Side-chain swaps in a nanobody against a bacterial 2'-5' RNA ligase family protein

Target sequence: MGKDVFVILNFGSETEDYLKEVVKDSFPIYDLLSKPHLTLVHYPKINLKKLIRHTDEFMKTRQGLEIVLKVNRLEYLTLETVVCFPDFSSDLLKLYRDYTEKFKDKAEFYTTEDEWKPHITLYKGPASQIIMNNLTENFRPFKVRLKKIELSVNNKGNFEIVYSKEF

Starting nanobody (VHH) sequence: EVQLVESGGGLVQPGGSLRLSCTTSTSILDKYIFGWYRQAPGKQRELVASIINEDYIFYADSMKGRFTISRDNARNTVFLEMNNLTTEDTAVYYCNAVLLGNFYPGGDYWGQGTQVTVSS

Co-folded model of the target and the binder:
């Protein structure tokens, strides 16, 4: 039986708090925002135990790995999704390639290598143009440090972290 | 998962009014941002209105003063009241729901649409 799993990269609390405040200043009731993250890959149907084992093995040689991303741009990913894009990072691309090779055939189309556009979602929903206008007034380029890899299982819209490991 | 069913469309004369309803399959109104969109023939789908709660309601500029979005948690229903309709309002109207605070791809739901035709 397969699980719907997002493999995500998280940031430190200082960066998370910053992003939440930027969005909250633009849309004050958005206290219910999910934790900001960068999706490495989405597996709509994958064996969770095998994925956890793979992720744990992957992390054994990557303790202390430092990847810092410069985040310079606000853009629409889609008409309803406002994101910020990091600048190109060969370190991030290598991390992606090393992680995704084992289950390459399980990746959702927009997280396959040719389609993957690494990003941090700030808002998703029907008021995106209003949010983008407000964000543009307050947004400043910033740096993020990748702190954790996590596995987020989607169970009918309920997301649960079932694995978390620091670099 | 979440199903959205629109109703209340139909044929109406210019200057008339309609009330659209979007009923959800579960008791989820407080967890989602709801929106009404429309798509006229040959045009892109456009936002009409959106609602999180009574304090946070947005309207596209062209709809202000004529359209009202509201919700009824007890009936799991989101409404769009449309007044002073013109032929430019002729379109298929769609209800949309997006999980509040969801940053993951997916998690947005659409109804099948209801036709509104404004014609003399």
């Amino acid at each position: 039986m397969g699980k719907d799993v997002f493999v995500i990269l998280n940031f430190g609390s200082e960066t998370e708090d910053y992003l939440k405040e930027v969005v909250k200043d633009s849309f004050p009731i958005y206290d219910l925002l999910s934790k900001p993250h960068l999706t490495l890959v989405h597996y709509p149907k994958i064996n969770l135990k095998k994925l956890i084992r793979h992720t744990d093995e992957f992390m054994k040689t990557r303790q202390g790995l430092e990847i810092v991303l410069k985040v310079n741009r606000l853009e629409y990913l889609t008409l309803e999704t406002v994101v910020c894009f990091p600048d190109f990072s060969s370190d991030l691309l290598k991390l992606y390639r090393d992680y995704t090779e084992k289950f390459k055939d399980k990746a959702e189309f927009y997280t396959t290598e040719d389609e993957w556009k690494p990003h941090i979602t700030l808002y998703k929903g029907p008021a995106s143009q209003i949010i983008m206008n407000n964000l543009t007034e307050n947004f400043r380029p910033f740096k993020v440090r990748l702190k954790k890899i996590e596995l987020s299982v989607n169970n009918k819209g309920n997301f649960e972290i079932v694995y978390s490991k620091e670099f | 998962e979440v199903q959205l069913v629109e109703s209340g469309g139909g044929l109406v004369q210019p200057g008339g009014s309609l009330r659209l309803s979007c009923t959800t399959s579960t008791s989820i109104l407080d967890k989602y941002i709801f929106g009404w969109y429309r798509q006229a023939p040959g045009k892109q789908r456009e936002l009409v209105a959106s609602i999180i709660n009574e304090d946070y309601i947005f309207y596209a500029d062209s709809m202000k003063g004529r359209f009202t979005i509201s919700r009824d948690n007890a009936r799991n229903t989101v409404f769009l009241e449309m007044n002073n309709l013109t032929t430019e309002d002729t379109a298929v109207y769609y209800c949309n729901a997006v999980l509040l605070g969801n940053f993951y791809p997916g998690g947005d739901y659409w109804g099948q649409g209801t036709q509104v035709t404004v014609s003399s």

The site on this 2'-5' RNA ligase family protein includes a largely nonpolar loop (F27 to H37), a strand running into a loop (T121 to A127), and neighbours such as F6, E80, S152 and F159. Numbering is sequential along each chain, with no antibody scheme. The structures and binding effects described here are computed, and none has been measured. The starting nanobody, which has no reliably modelled binding position, is the first working design. Each step modifies the working design and is compared with it.

Step 1. F58I, in CDR2, leaves predicted affinity about unchanged. An aromatic ring becomes a smaller branched side chain, but neither version settles on the target. The swap is not kept.

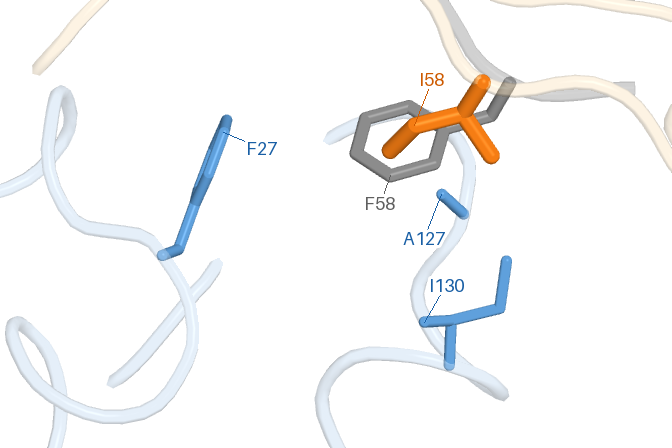
F58I near target F27, A127 and I130, with the old side chain gray, the new one orange and target residues blue. Each close-up shows one of several predicted models, with close polar atoms joined by dashes; the description keeps to bonds found in a majority of the models.

Step 2. With G101N+Y104M, predicted affinity is lower. CDR3 loses a flexible glycine and an aromatic ring. The placement stays uncertain, so no contact accounts for the drop, and the pair is discarded.

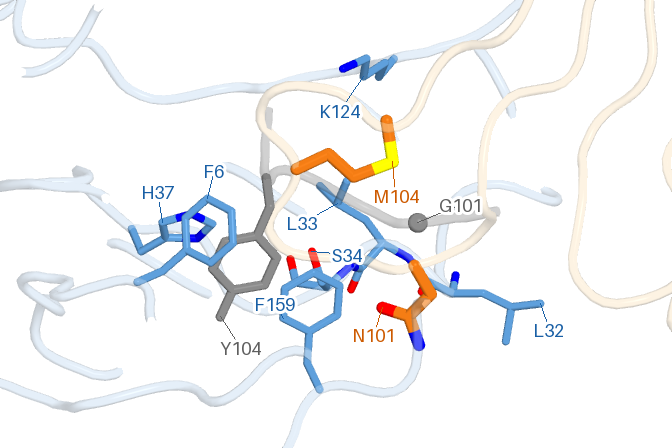
G101N+Y104M with target F6, L33, H37 and F159.

Step 3. Y104Q+P105M also lowers predicted affinity and is dropped. It makes CDR3 position 104 nonaromatic and removes the neighbouring proline's backbone restraint. Again there is no dependable interface to interpret.

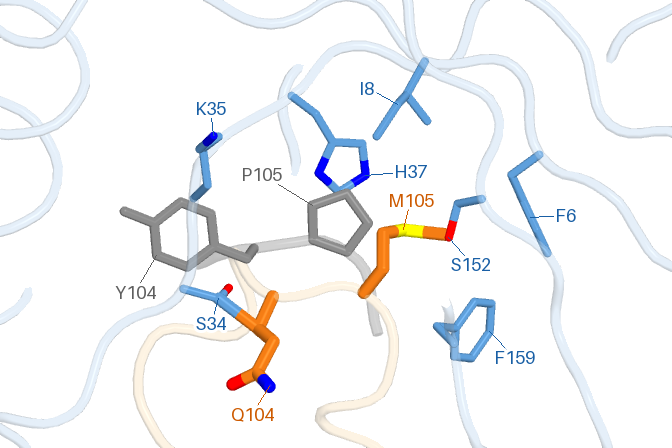
Y104Q+P105M with target F6, H37 and F159, the old binder overlaid on the new pose.

Step 4. Predicted affinity falls with Y56R+Y104K. Tyrosines in CDR2 and CDR3 become long, positively charged residues, without yielding a defined binding position. Both tyrosines stay.

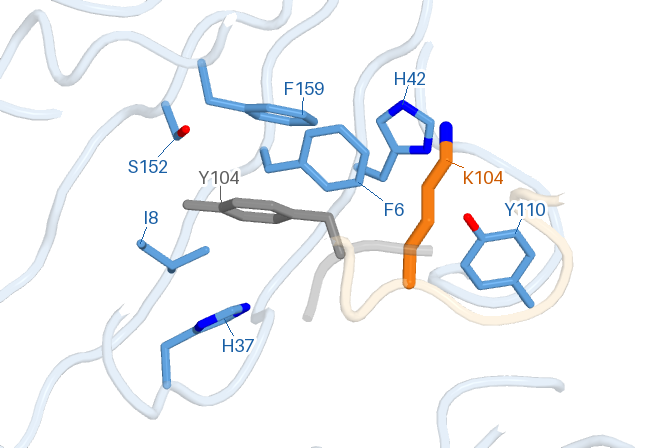
Y104K with target F6, H37, S152 and F159.

Step 5. V98Y+G101Y gives lower predicted affinity. The added aromatic bulk in CDR3 fails to anchor the nanobody and is not retained.

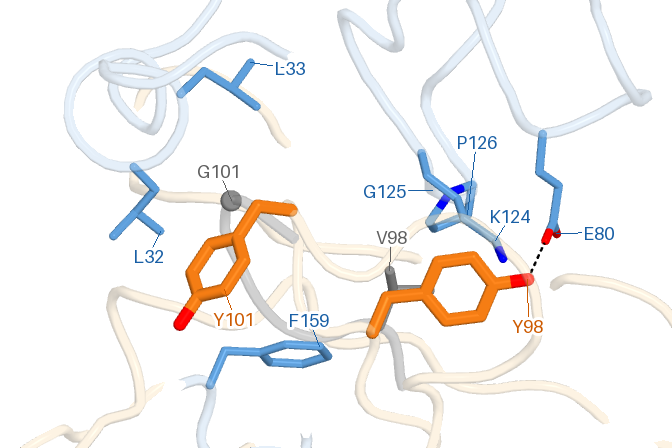
V98Y+G101Y with target L32, L33, K124 and P126.

Step 6. For I52R alone, predicted affinity is lower. This CDR2 position may prefer a nonpolar side chain to a charged one, though there are no trustworthy contacts to confirm it. Isoleucine stays.

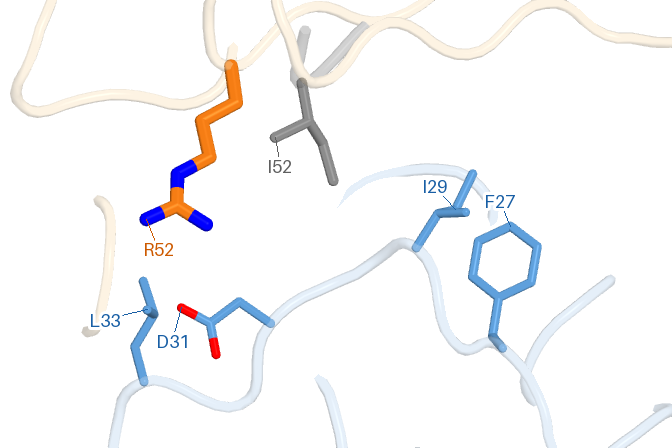
I52R with target F27, I29, D31 and L33.

Step 7. Y56S+G101M lowers predicted affinity. CDR2 loses a ring and CDR3 gains a flexible nonpolar side chain, while the placement remains unresolved. The starting sequence is still the working design.

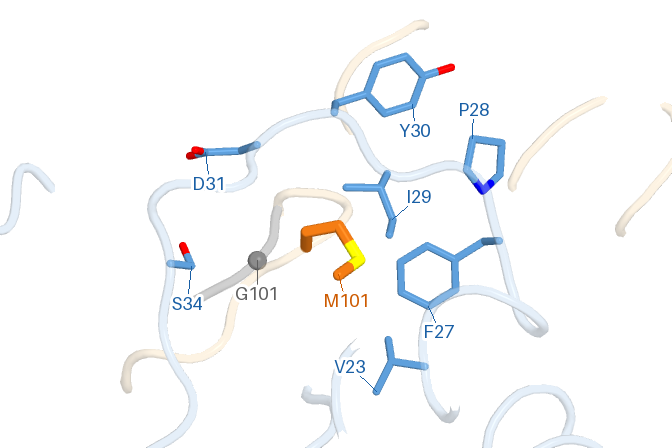
G101M with target F27, I29, Y30 and D31.

Step 8. With I52V+F103L, predicted affinity is far higher, and the pair enters the working design. A well-defined complex appears. V52 in CDR2 rests against target I29, and L103 in CDR3 lies against target P36 and T121. Both swaps trim a side chain while keeping it nonpolar, which may let the loops seat more closely. This step cannot divide the credit between them.

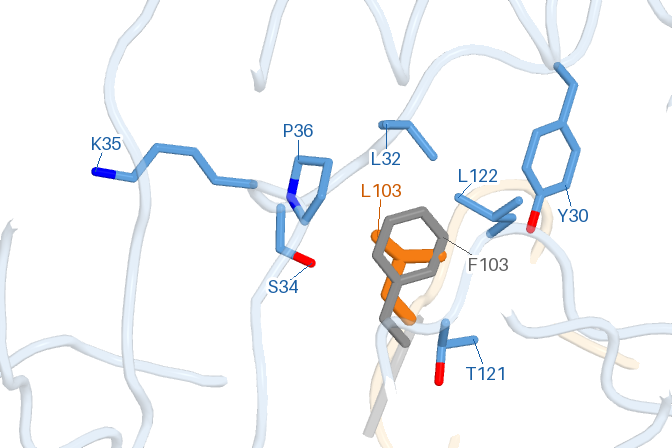
F103L with target L32, P36, T121 and L122.

Step 9. L103F+Y104S makes predicted affinity far lower, and the defined complex is lost. Besides replacing the leucine at target P36 and T121, it removes an extensively engaged residue. Y104 lies against target F6, H37, S152 and F159, hydrogen-bonds to S152, and makes a backbone hydrogen bond with K124. Serine is too short to cover that surface. Either swap could be responsible, and neither is kept.

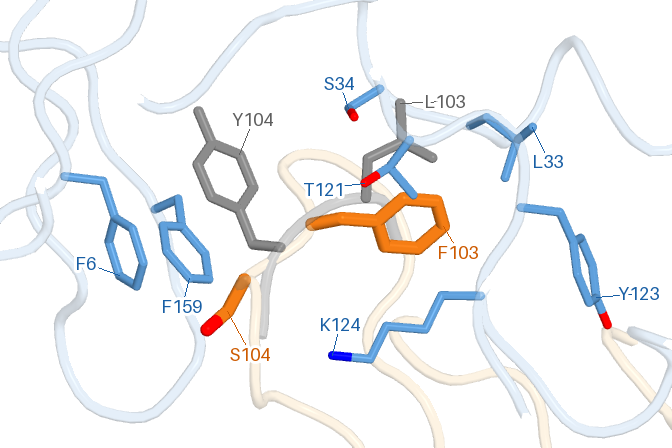
L103F+Y104S with target F6, T121, K124 and F159.

Step 10. Predicted affinity is lower for I33L+F34I, in CDR1. The new leucine keeps the isoleucine's contacts with target Y123 and P126 and adds F27, while position 34 only grazes P126 before and after. Binder L100 also picks up target I29 and L32. These added contacts do not explain the decline, and the pair is set aside.

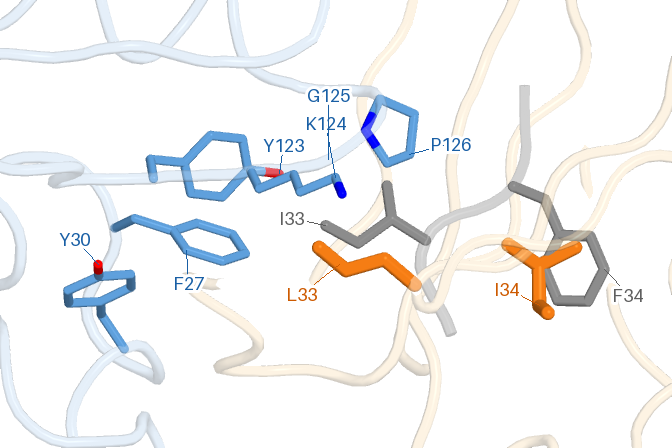
I33L+F34I with target F27, Y123 and P126.

Step 11. L99T+G106P sends predicted affinity far lower and is rejected. In the working design, CDR3 residue L99 has no persistent target contact, whereas G106 makes a backbone hydrogen bond with target K124. Afterwards the nanobody has no reliable placement. Proline restricts the backbone and lacks an amide hydrogen, so it is the likelier cause, although L99T is not tested alone.

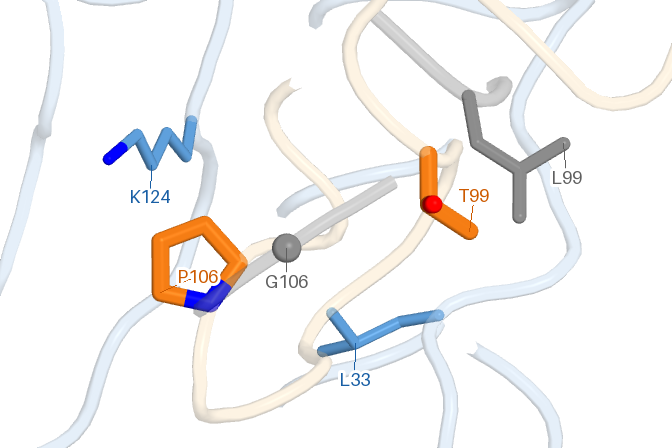
L99T+G106P with target L33 and K124.

Step 12. With L99V+L103Y, predicted affinity is again far lower, and the binding position becomes uncertain. As in step 9, a ring replaces the leucine beside target P36 and T121, suggesting that this space suits a smaller aliphatic group. L99V could also contribute by altering the loop's shape. Both leucines stay.

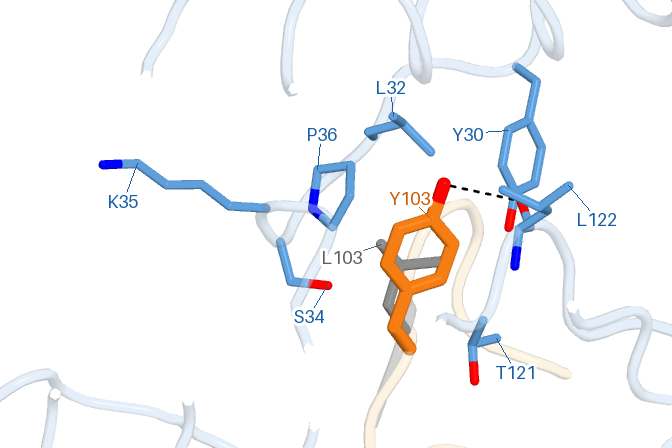
L103Y with target L32, P36, T121 and L122.

Step 13. V52I+Y56F, in CDR2, lowers predicted affinity and is not kept. Position 52 shifts from target I29 to F27 and P28, while position 56 keeps P28 but loses I29. Losing cover on that nonpolar side chain may explain the drop. The complex survives the return of I52, which suggests that F103L does more to establish it in step 8.

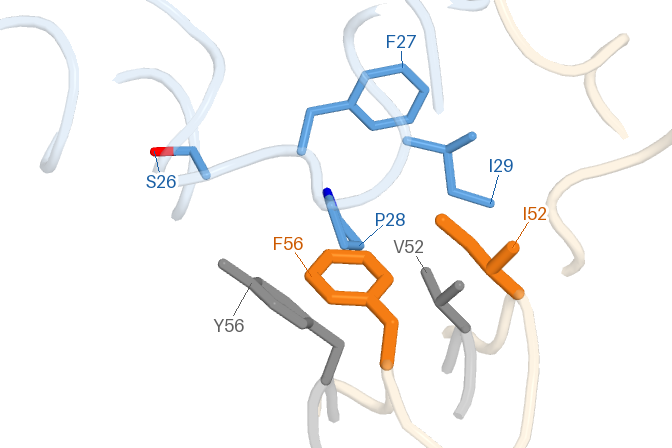
V52I+Y56F with target F27, P28 and I29.

Step 14. G35A, in CDR1, gives higher predicted affinity and joins the working design. Glycine only brushes target P126, whereas alanine's methyl group sits against the proline ring. Framework L47 also gains contact with target A127. The gain belongs to this single swap and probably comes from filling a small nonpolar gap.

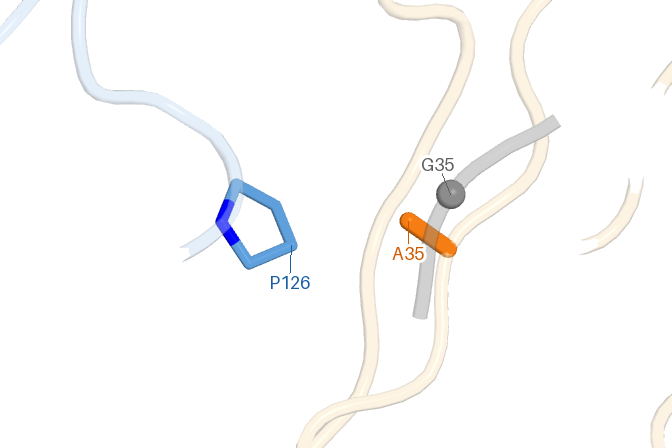
G35A with target P126.

Step 15. Predicted affinity is far lower with Y104D+G106R, and the interface is no longer defined. Aspartate puts a charge where the tyrosine meets target F6, H37, S152 and F159. Arginine adds bulk and positive charge where glycine hydrogen-bonds to target K124, itself positive. Either change could disrupt CDR3, and both are discarded.

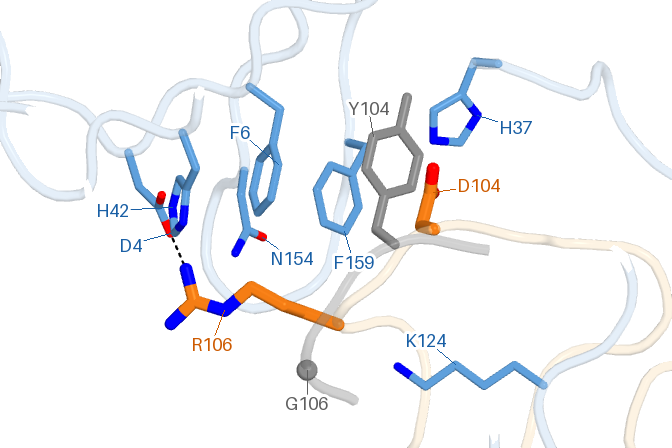
Y104D+G106R with target F6, H37, K124 and F159.

Step 16. F34W+F58I yields higher predicted affinity and is carried forward. W34 lightly touches target P126, where F34 has no lasting contact. I58 keeps target A127 but gives up I130. Elsewhere, binder I33 gains target Y30 and binder W110 gains target E80, while binder S50 loses target P126 and binder Y56 loses target P28. This mixed exchange suggests a small reseating but does not clearly explain the gain. F58I has no clear effect in step 1, but that design lacks a defined complex, so neither swap can be singled out.

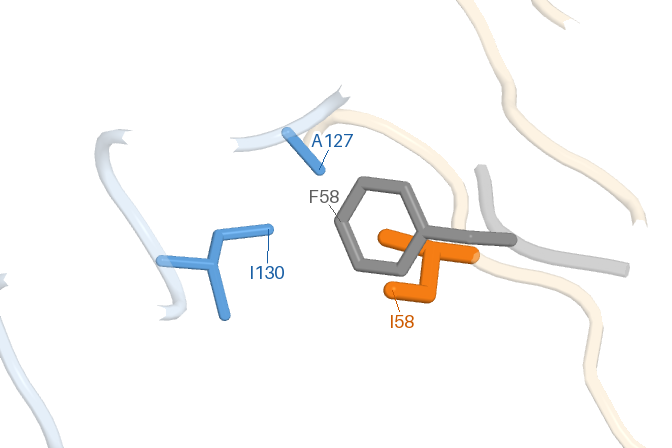
F58I with target A127 and I130.

The best design overall carries F34W+G35A+I52V+F58I+F103L. Its predicted affinity is far higher than that of the start, and its interface is confidently modelled.

Final nanobody sequence: EVQLVESGGGLVQPGGSLRLSCTTSTSILDKYIWAWYRQAPGKQRELVASIVNEDYIIYADSMKGRFTISRDNARNTVFLEMNNLTTEDTAVYYCNAVLLGNLYPGGDYWGQGTQVTVSS

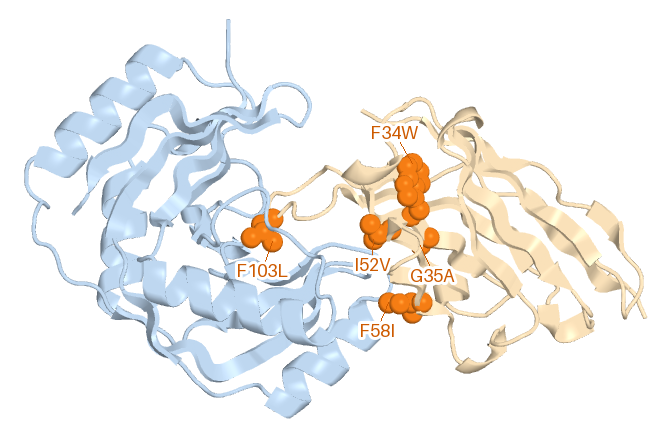
The final complex, with the target pale blue, the binder pale orange and side chains that differ from the start as orange spheres.

For this target, the predictions favor a mostly nonpolar, closely fitted surface led by CDR3. They favor leucine at binder position 103, against target L32, P36 and T121, and tyrosine at 104, which covers target F6, H37 and F159 and hydrogen-bonds to S152. Glycines suit 101 and 106, where the backbone hydrogen-bonds to target L33 and K124, respectively.

Around target P126, the predictions favor alanine at binder position 35, accompanied by I33 and V98. Binder V52 and Y56 cover target F27 and I29, while binder L47 and I58 meet target A127. W34 and I58 are supported only as a pair. Among the modelled polar contacts, binder Y37 and N96 hydrogen-bond to target E80, and binder D108 forms a salt bridge with target K124 despite lying near the like-charged E80. No step tests these three positions.

The predictions argue against arginine at 52, rings at 103, and replacing G101, Y104 or G106, although all but the first rest on paired swaps. They favor modest changes in size that preserve nonpolar character and the CDR3 backbone, and extra contacts alone do not ensure higher predicted affinity.